Q: The target is the juvenile hormone acid O-methyltransferase-like protein of Zophobas morio, with sequence: MRNIFTLLKPGGNLFASVIVDSALFEICDNMTKKQKWPPAMVHFKINPYRGVDKPEAKLRFFLEQAGFDVQFCKFEERTYIFDGFRHFLDFALAIVPVLNVASQNKQVQFVEDFTRETRNADKLSIKKSGGGEKVVMSYSVLVVCASRA

The starting minibinder is: GVEVEFKKFKMNGKKMEAITIMEDNPDEIAKAKKKLKRKGELDKIVDTEFNIKDDKFVLIIVVEKEN

The two are predicted to dock like this:
Amino acid sequence: MRNIFTLLKPGGNLFASVIVDSALFEICDNMTKKQKWPPAMVHFKINPYRGVDKPEAKLRFFLEQAGFDVQFCKFEERTYIFDGFRHFLDFALAIVPVLNVASQNKQVQFVEDFTRETRNADKLSIKKSGGGEKVVMSYSVLVVCASRA
Amino acid sequence: GVEVEFKKFKMNGKKMEAITIMEDNPDEIAKAKKKLKRKGELDKIVDTEFNIKDDKFVLIIVVEKEN
């Protein structure tokens, strides 16, 4: 996949965001640690800002080296609340690449293992109440506004 | 708002189509993908990308089209 900067035309303004990390990435990483699931089956594009101490500084430096005037570059922690575990699972299944080509049996195995690994994810919180459950997904983004000189 | 866009292109001599789903909520991403699959638009997915743009969740699905 192309980084977002190859899409910008000369003379244009860049307003962009990049997901740096998420509960989904954490769960998928935990699945690959068990060596049953190869990284390619759950692979998201390599994100050079994940695990970086000051990712907004790294991105700003990269943009300035590429000739951008950076108006702002921020690292933000965010949450999204799913109205039940099924909603979170449906979202994960929509964006995890392995499911596009996996056999039905492999898809069932993925769902079972994924669900098990949600218990071990620090970035996912499952909260139950009398009326149902909520799933709180934590994720982080870089948000940038810049212009090309 | 719900937005699905289609863009055709060629890569390595193969006909490709980029399908962009942009939604306010992750729940709507899943619904939109399921609808596209039912319509036969997602028969041969070769790549996906998920991100955020303008505070919307964005799923880009690249499919290979039959000649």

A: All structures and effects here come from comparing computed models of the interface, and none is measured.

Q: The first mutant changes the binder's Asp27 to Ser and Asn51 to Trp. Asp27 hydrogen-bonds to the target's Tyr80 and His87, while Asn51 touches target Val18 and bonds to the backbone of Ile19. What happens?

A: It ranks worse than the start and cannot be placed reliably on the target. Lost hydrogen bonds or the bulk of tryptophan could be responsible, but the two substitutions cannot be separated.

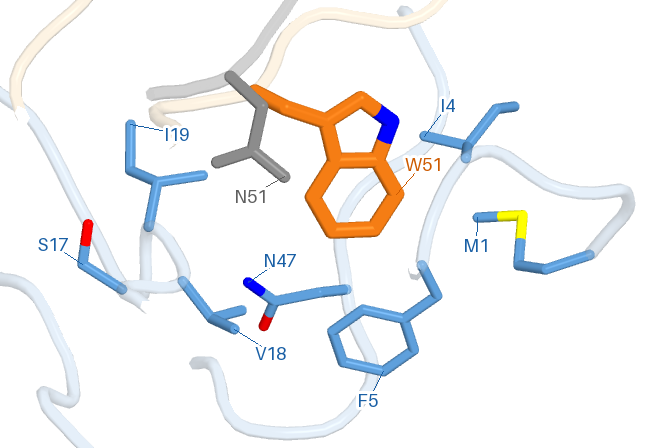
Asn51 to Trp near target Ser17, Val18 and Ile19, with the old side chain gray, the new one orange and target residues blue. Throughout, dashed lines are the polar contacts of just the one model drawn; the description keeps to bonds found in a majority of the models.

Q: And Phe57 to Met, on the binder's fourth strand, where the ring rests against target Tyr139?

A: This is predicted to be deleterious, and the binding position becomes uncertain. A flexible methionine probably cannot reproduce the fit of the flat ring.

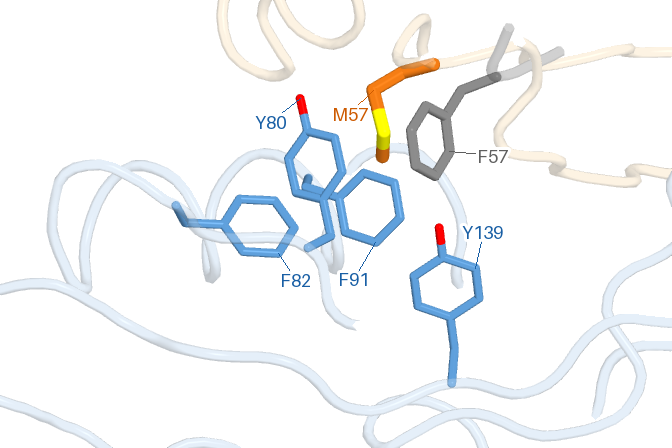
Phe57 to Met, with target Tyr80, Phe82, Phe91 and Tyr139.

Q: Ile45, in a binder loop, contacts target Asn100. How does Ile45 to Arg fare?

A: It ranks far worse, with no dependable placement. A long, charged side chain may be ill suited to a spot that a compact hydrophobic one filled.

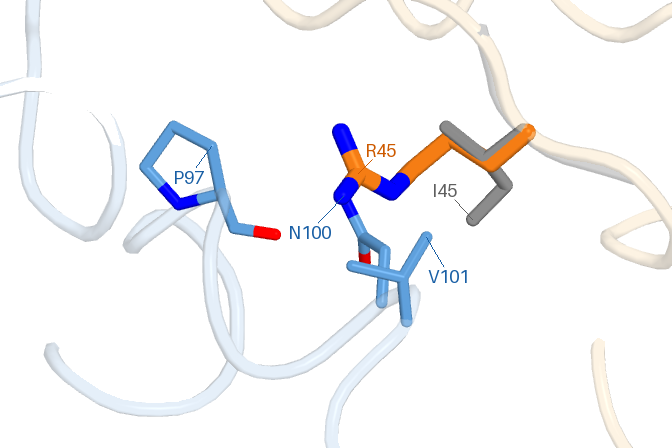
Ile45 to Arg, laid onto the earlier pose, near target Pro97, Asn100 and Val101.

Q: Lys33, on the binder's first helix, touches target Ala94 and hydrogen-bonds to its backbone and to Asn100. What about Lys33 to Val?

A: That is computed to be favorable, and the mutant becomes the incumbent. Valine gives up the hydrogen bonds but stays against Ala94, and binder Ile29 now reaches target Phe91. A short nonpolar side chain may let the helix settle more snugly.

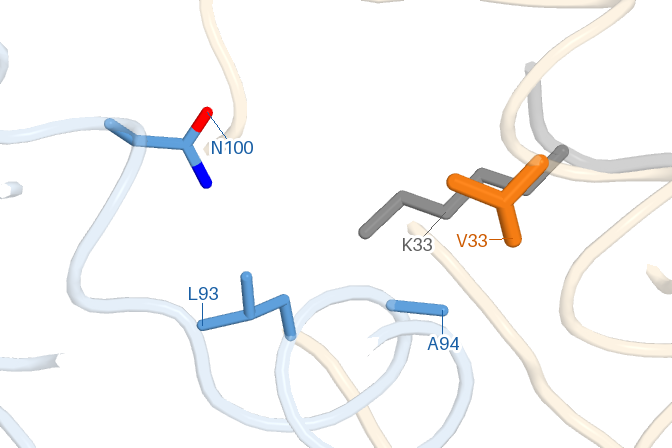
Lys33 to Val, with target Leu93, Ala94 and Asn100.

Q: Next come Phe50 to Leu and Leu59 to Val together. Phe50 lies against target Ile19, Phe91 and Ile95, and Leu59 against Ile95.

A: The pair ranks better and is carried forward. Leu50 trades Phe91 for target Phe44, and Val59 keeps Ile95. Binder Asp27 loses its bond to Tyr80, but binder Thr48 gains a backbone-to-backbone hydrogen bond with target Lys45. Smaller side chains may let the strand approach more closely, though neither substitution can be credited alone.

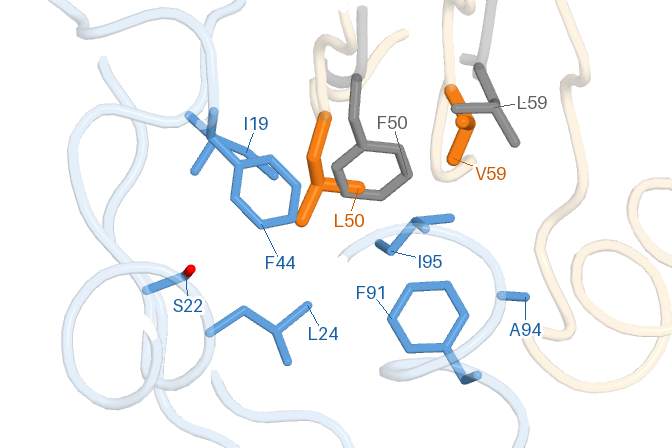
Phe50 to Leu and Leu59 to Val, with target Ile19, Phe44, Phe91 and Ile95.

Q: What of Ile29 to Val, at the helix's contact with target Phe91?

A: It ranks worse than the incumbent. Valine still touches Phe91, so the contacts explain little, although the shorter side chain may cover the ring less fully.

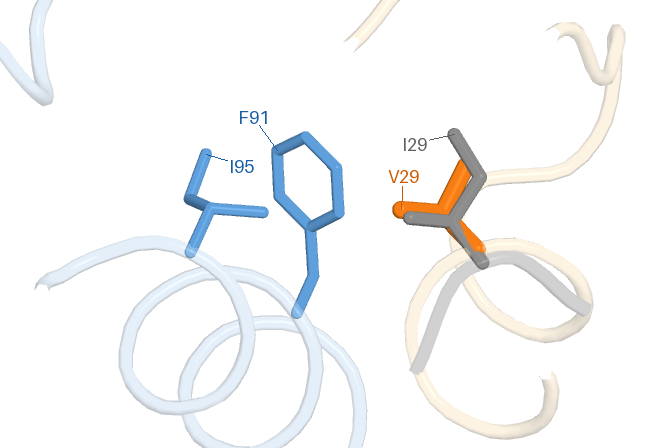
Ile29 to Val, with target Phe91 and Ile95.

Q: Binder Val59 sits against target Ile95. What does Val59 to Tyr do?

A: It is predicted to be strongly deleterious. Tyrosine keeps the contact and adds a hydrogen bond to the Ile95 backbone, but binder Thr48 and Glu49 lose interactions with target Lys45. The large ring probably displaces the neighboring strand.

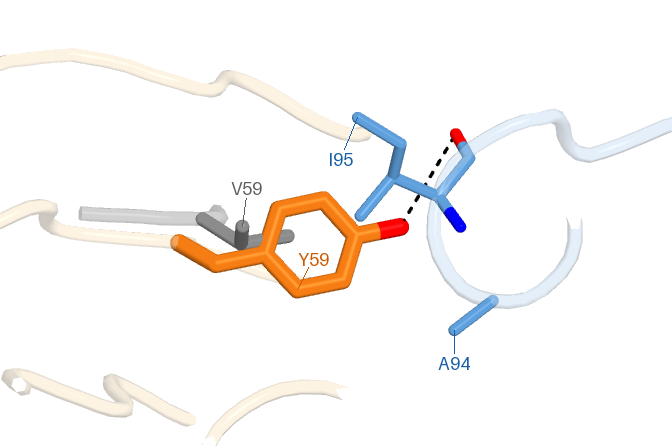
Val59 to Tyr, with target Ala94 and Ile95.

Q: And Ala30 to Tyr, where the binder helix meets target Asp90?

A: The prediction is neutral, so the incumbent stays. Tyrosine touches Asp90 as alanine did, which suggests spare room with little to gain from filling it.

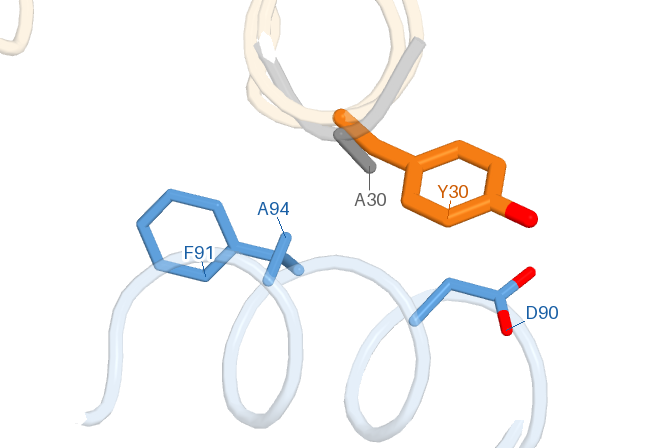
Ala30 to Tyr, with target Asp90, Phe91 and Ala94.

Q: In the incumbent, Phe57 nestles among target Ile19, Tyr80, Met137 and Tyr139. How does Phe57 to Asp rank?

A: Far worse, and the model finds no reliable arrangement of the complex. Aspartate removes the ring and would put a charge in largely nonpolar surroundings, both likely to be costly.

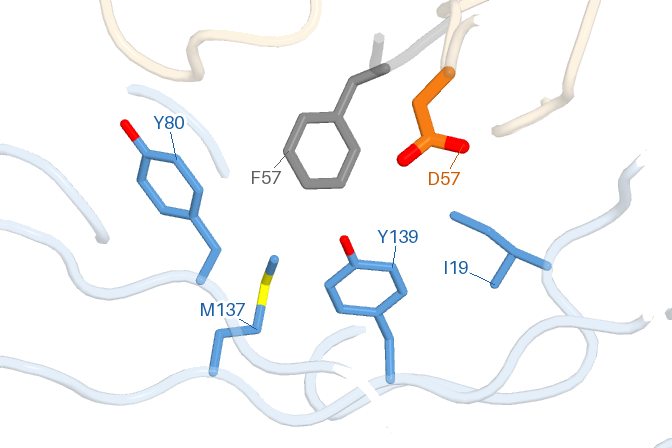
Phe57 to Asp, laid onto the earlier pose, with target Ile19, Tyr80, Met137 and Tyr139.

Q: Another mutant combines Ile29 to Thr with Asp47 to Trp. Ile29 contacts target Phe91, and Asp47, on the binder's third strand, only grazes target Lys45.

A: The combination is computed to be highly unfavorable. The binder docks differently, with Thr29 making no consistent contact and Trp47 against target Ile19, Ser22, Phe91, Met137 and Tyr139. Tryptophan may compete for the hydrophobic patch while threonine loosens the helix's hold, but their shares are unknown.

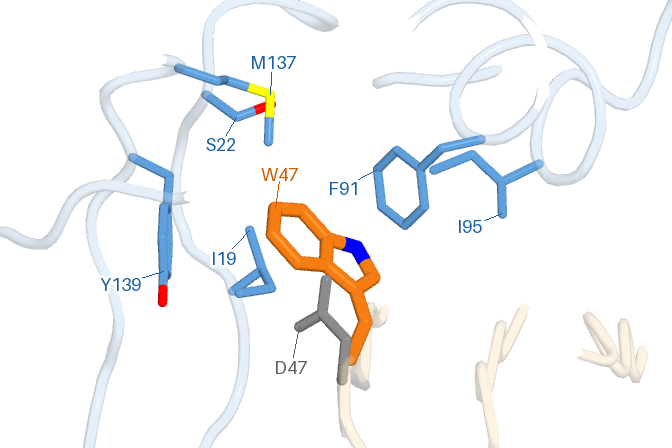
Asp47 to Trp, with the old binder laid onto the new pose, near target Ile19, Phe91, Met137 and Tyr139.

Q: Binder Val46 has no lasting contact with the target. Does Val46 to Leu matter?

A: It ranks about the same and is not kept. Leucine finds no stable partner either, which probably explains the indifference.

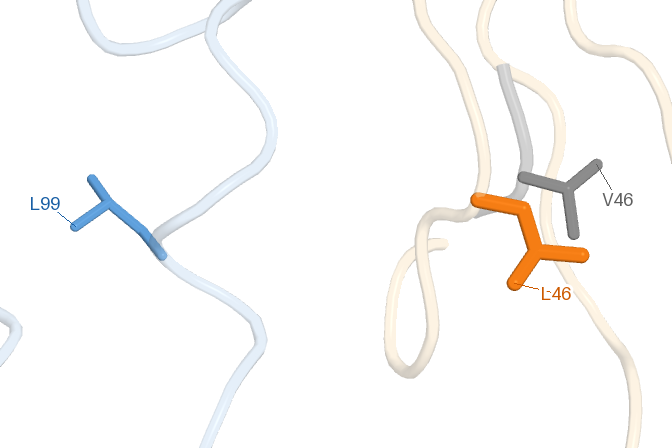
Val46 to Leu, with target Leu99.

Q: What about Phe57 to Ile, again among target Ile19, Tyr80, Met137 and Tyr139?

A: This mutant ranks far worse. Isoleucine loses those partners and touches only target Phe91. Hydrophobicity alone seems insufficient without the ring's reach and shape.

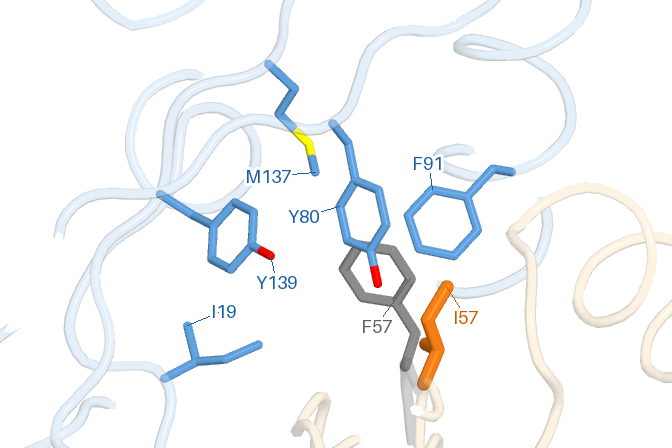
Phe57 to Ile, with target Ile19, Tyr80, Phe91, Met137 and Tyr139.

Q: And Asp47 to Glu, where the aspartate just brushes target Lys45?

A: It is predicted to be beneficial and gives the new incumbent. Glutamate lies against target His43 and Lys45, although binder Leu50 loses Phe44. The extra methylene probably helps it reach this loop, where a negative charge suits the nearby lysine.

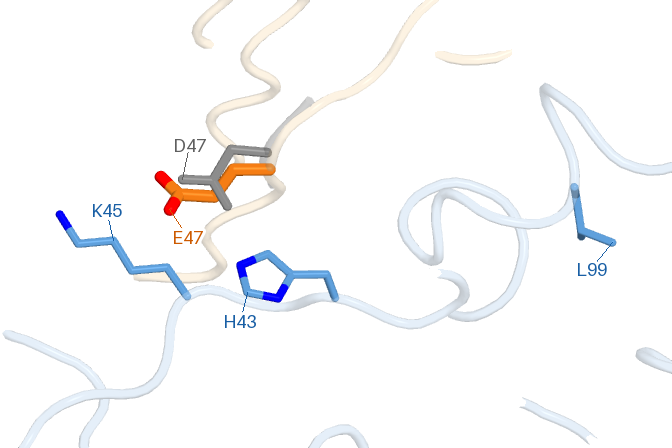
Asp47 to Glu, with target His43, Lys45 and Leu99.

Q: Now Asp27 to Pro with Phe57 to Trp. Asp27 hydrogen-bonds to target His87, and Phe57 contacts target Ile19, Tyr80, Met137 and Tyr139.

A: Together they are computed to be unfavorable. Trp57 keeps the same partners, but Pro27 touches Tyr80 instead of bonding to His87, and binder Asp55 loses its salt bridge to target Arg78. The missing hydrogen bond, crowding by the larger ring, or both could be the cause.

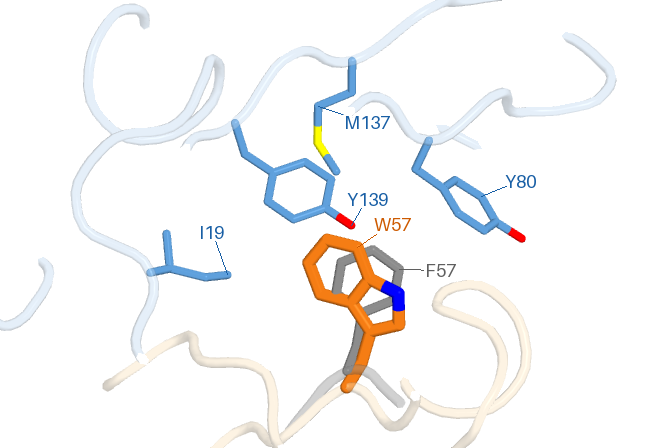
Phe57 to Trp, with target Ile19, Tyr80, Met137 and Tyr139.

Q: Binder Ile52 makes a backbone hydrogen bond to target Ser17 and also touches Val18, Ile19, Tyr139 and Val141. What about Ile52 to Val?

A: The ranking is essentially unchanged, and the incumbent stands. Valine loses Val18 and Tyr139 but retains the rest, including the backbone bond, which may be what matters most.

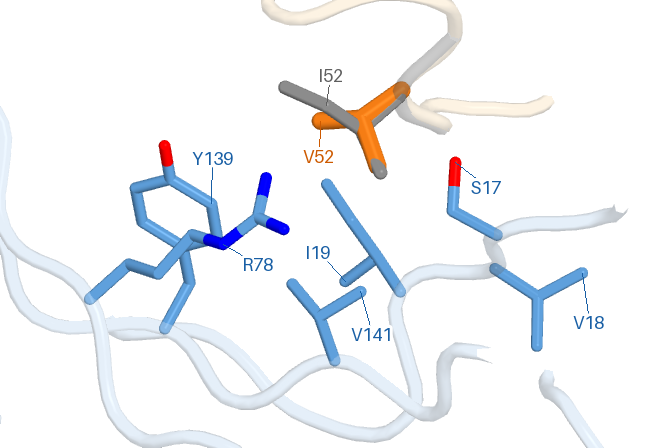
Ile52 to Val, with target Ser17, Val18, Ile19, Tyr139 and Val141.

Q: What follows from Asp24 to Phe with Lys37 to Leu? Asp24, in a binder loop, skims target Tyr80, and Lys37, on the helix, lightly touches target Leu99 and Asn100.

A: The mutant ranks far worse. Phe24 still only skims Tyr80, and Leu37 has no persistent contact. Such small changes do not explain so large a drop.

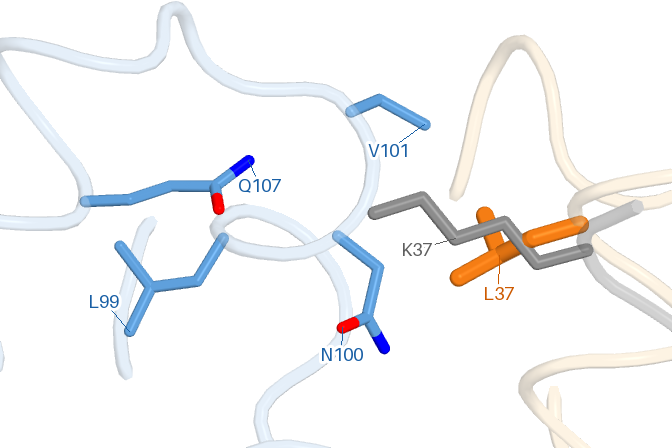
Lys37 to Leu, with target Leu99, Asn100, Val101 and Gln107.

Q: Which design is best overall?

A: The one carrying Lys33 to Val, Phe50 to Leu, Leu59 to Val and Asp47 to Glu. It ranks far better than the start, and its interface is confidently predicted. Its sequence is: GVEVEFKKFKMNGKKMEAITIMEDNPDEIAKAVKKLKRKGELDKIVETELNIKDDKFVVIIVVEKEN

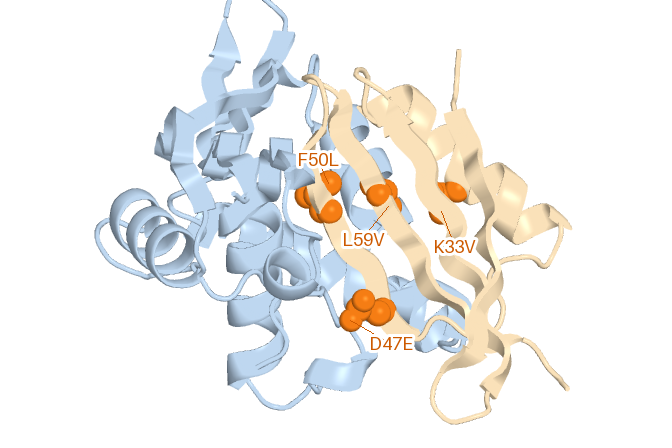
The final complex, with the target pale blue, the binder pale orange and side chains that differ from the start as orange spheres.

Q: What does this target want from a binder?

A: The predictions favor phenylalanine at binder position 57, among target Ile19, Tyr80, Met137 and Tyr139. Around target Phe91, Ala94 and Ile95 they favor aliphatic side chains: Ile29 and Val33 on the helix, and Leu50 with Val59 on the strands. Ile45 sits by target Asn100, and position 52 accepts isoleucine or valine.

Polar contacts frame this core in the best model. The backbones of binder Thr48 and Ile52 bond to target Lys45 and Ser17, and binder Asn51 bonds to the Ile19 backbone. The binder's acidic residues meet basic ones or histidines on the target: Asp27 with His87, Glu47 with His43 and Lys45, Glu49 with Lys45, and Asp55 with Arg78.

Binder positions 30 and 46 appear tolerant. The predictions argue against losing the ring at 57, shortening Ile29, or placing arginine at 45 or tyrosine at 59, even when that offers a new hydrogen bond.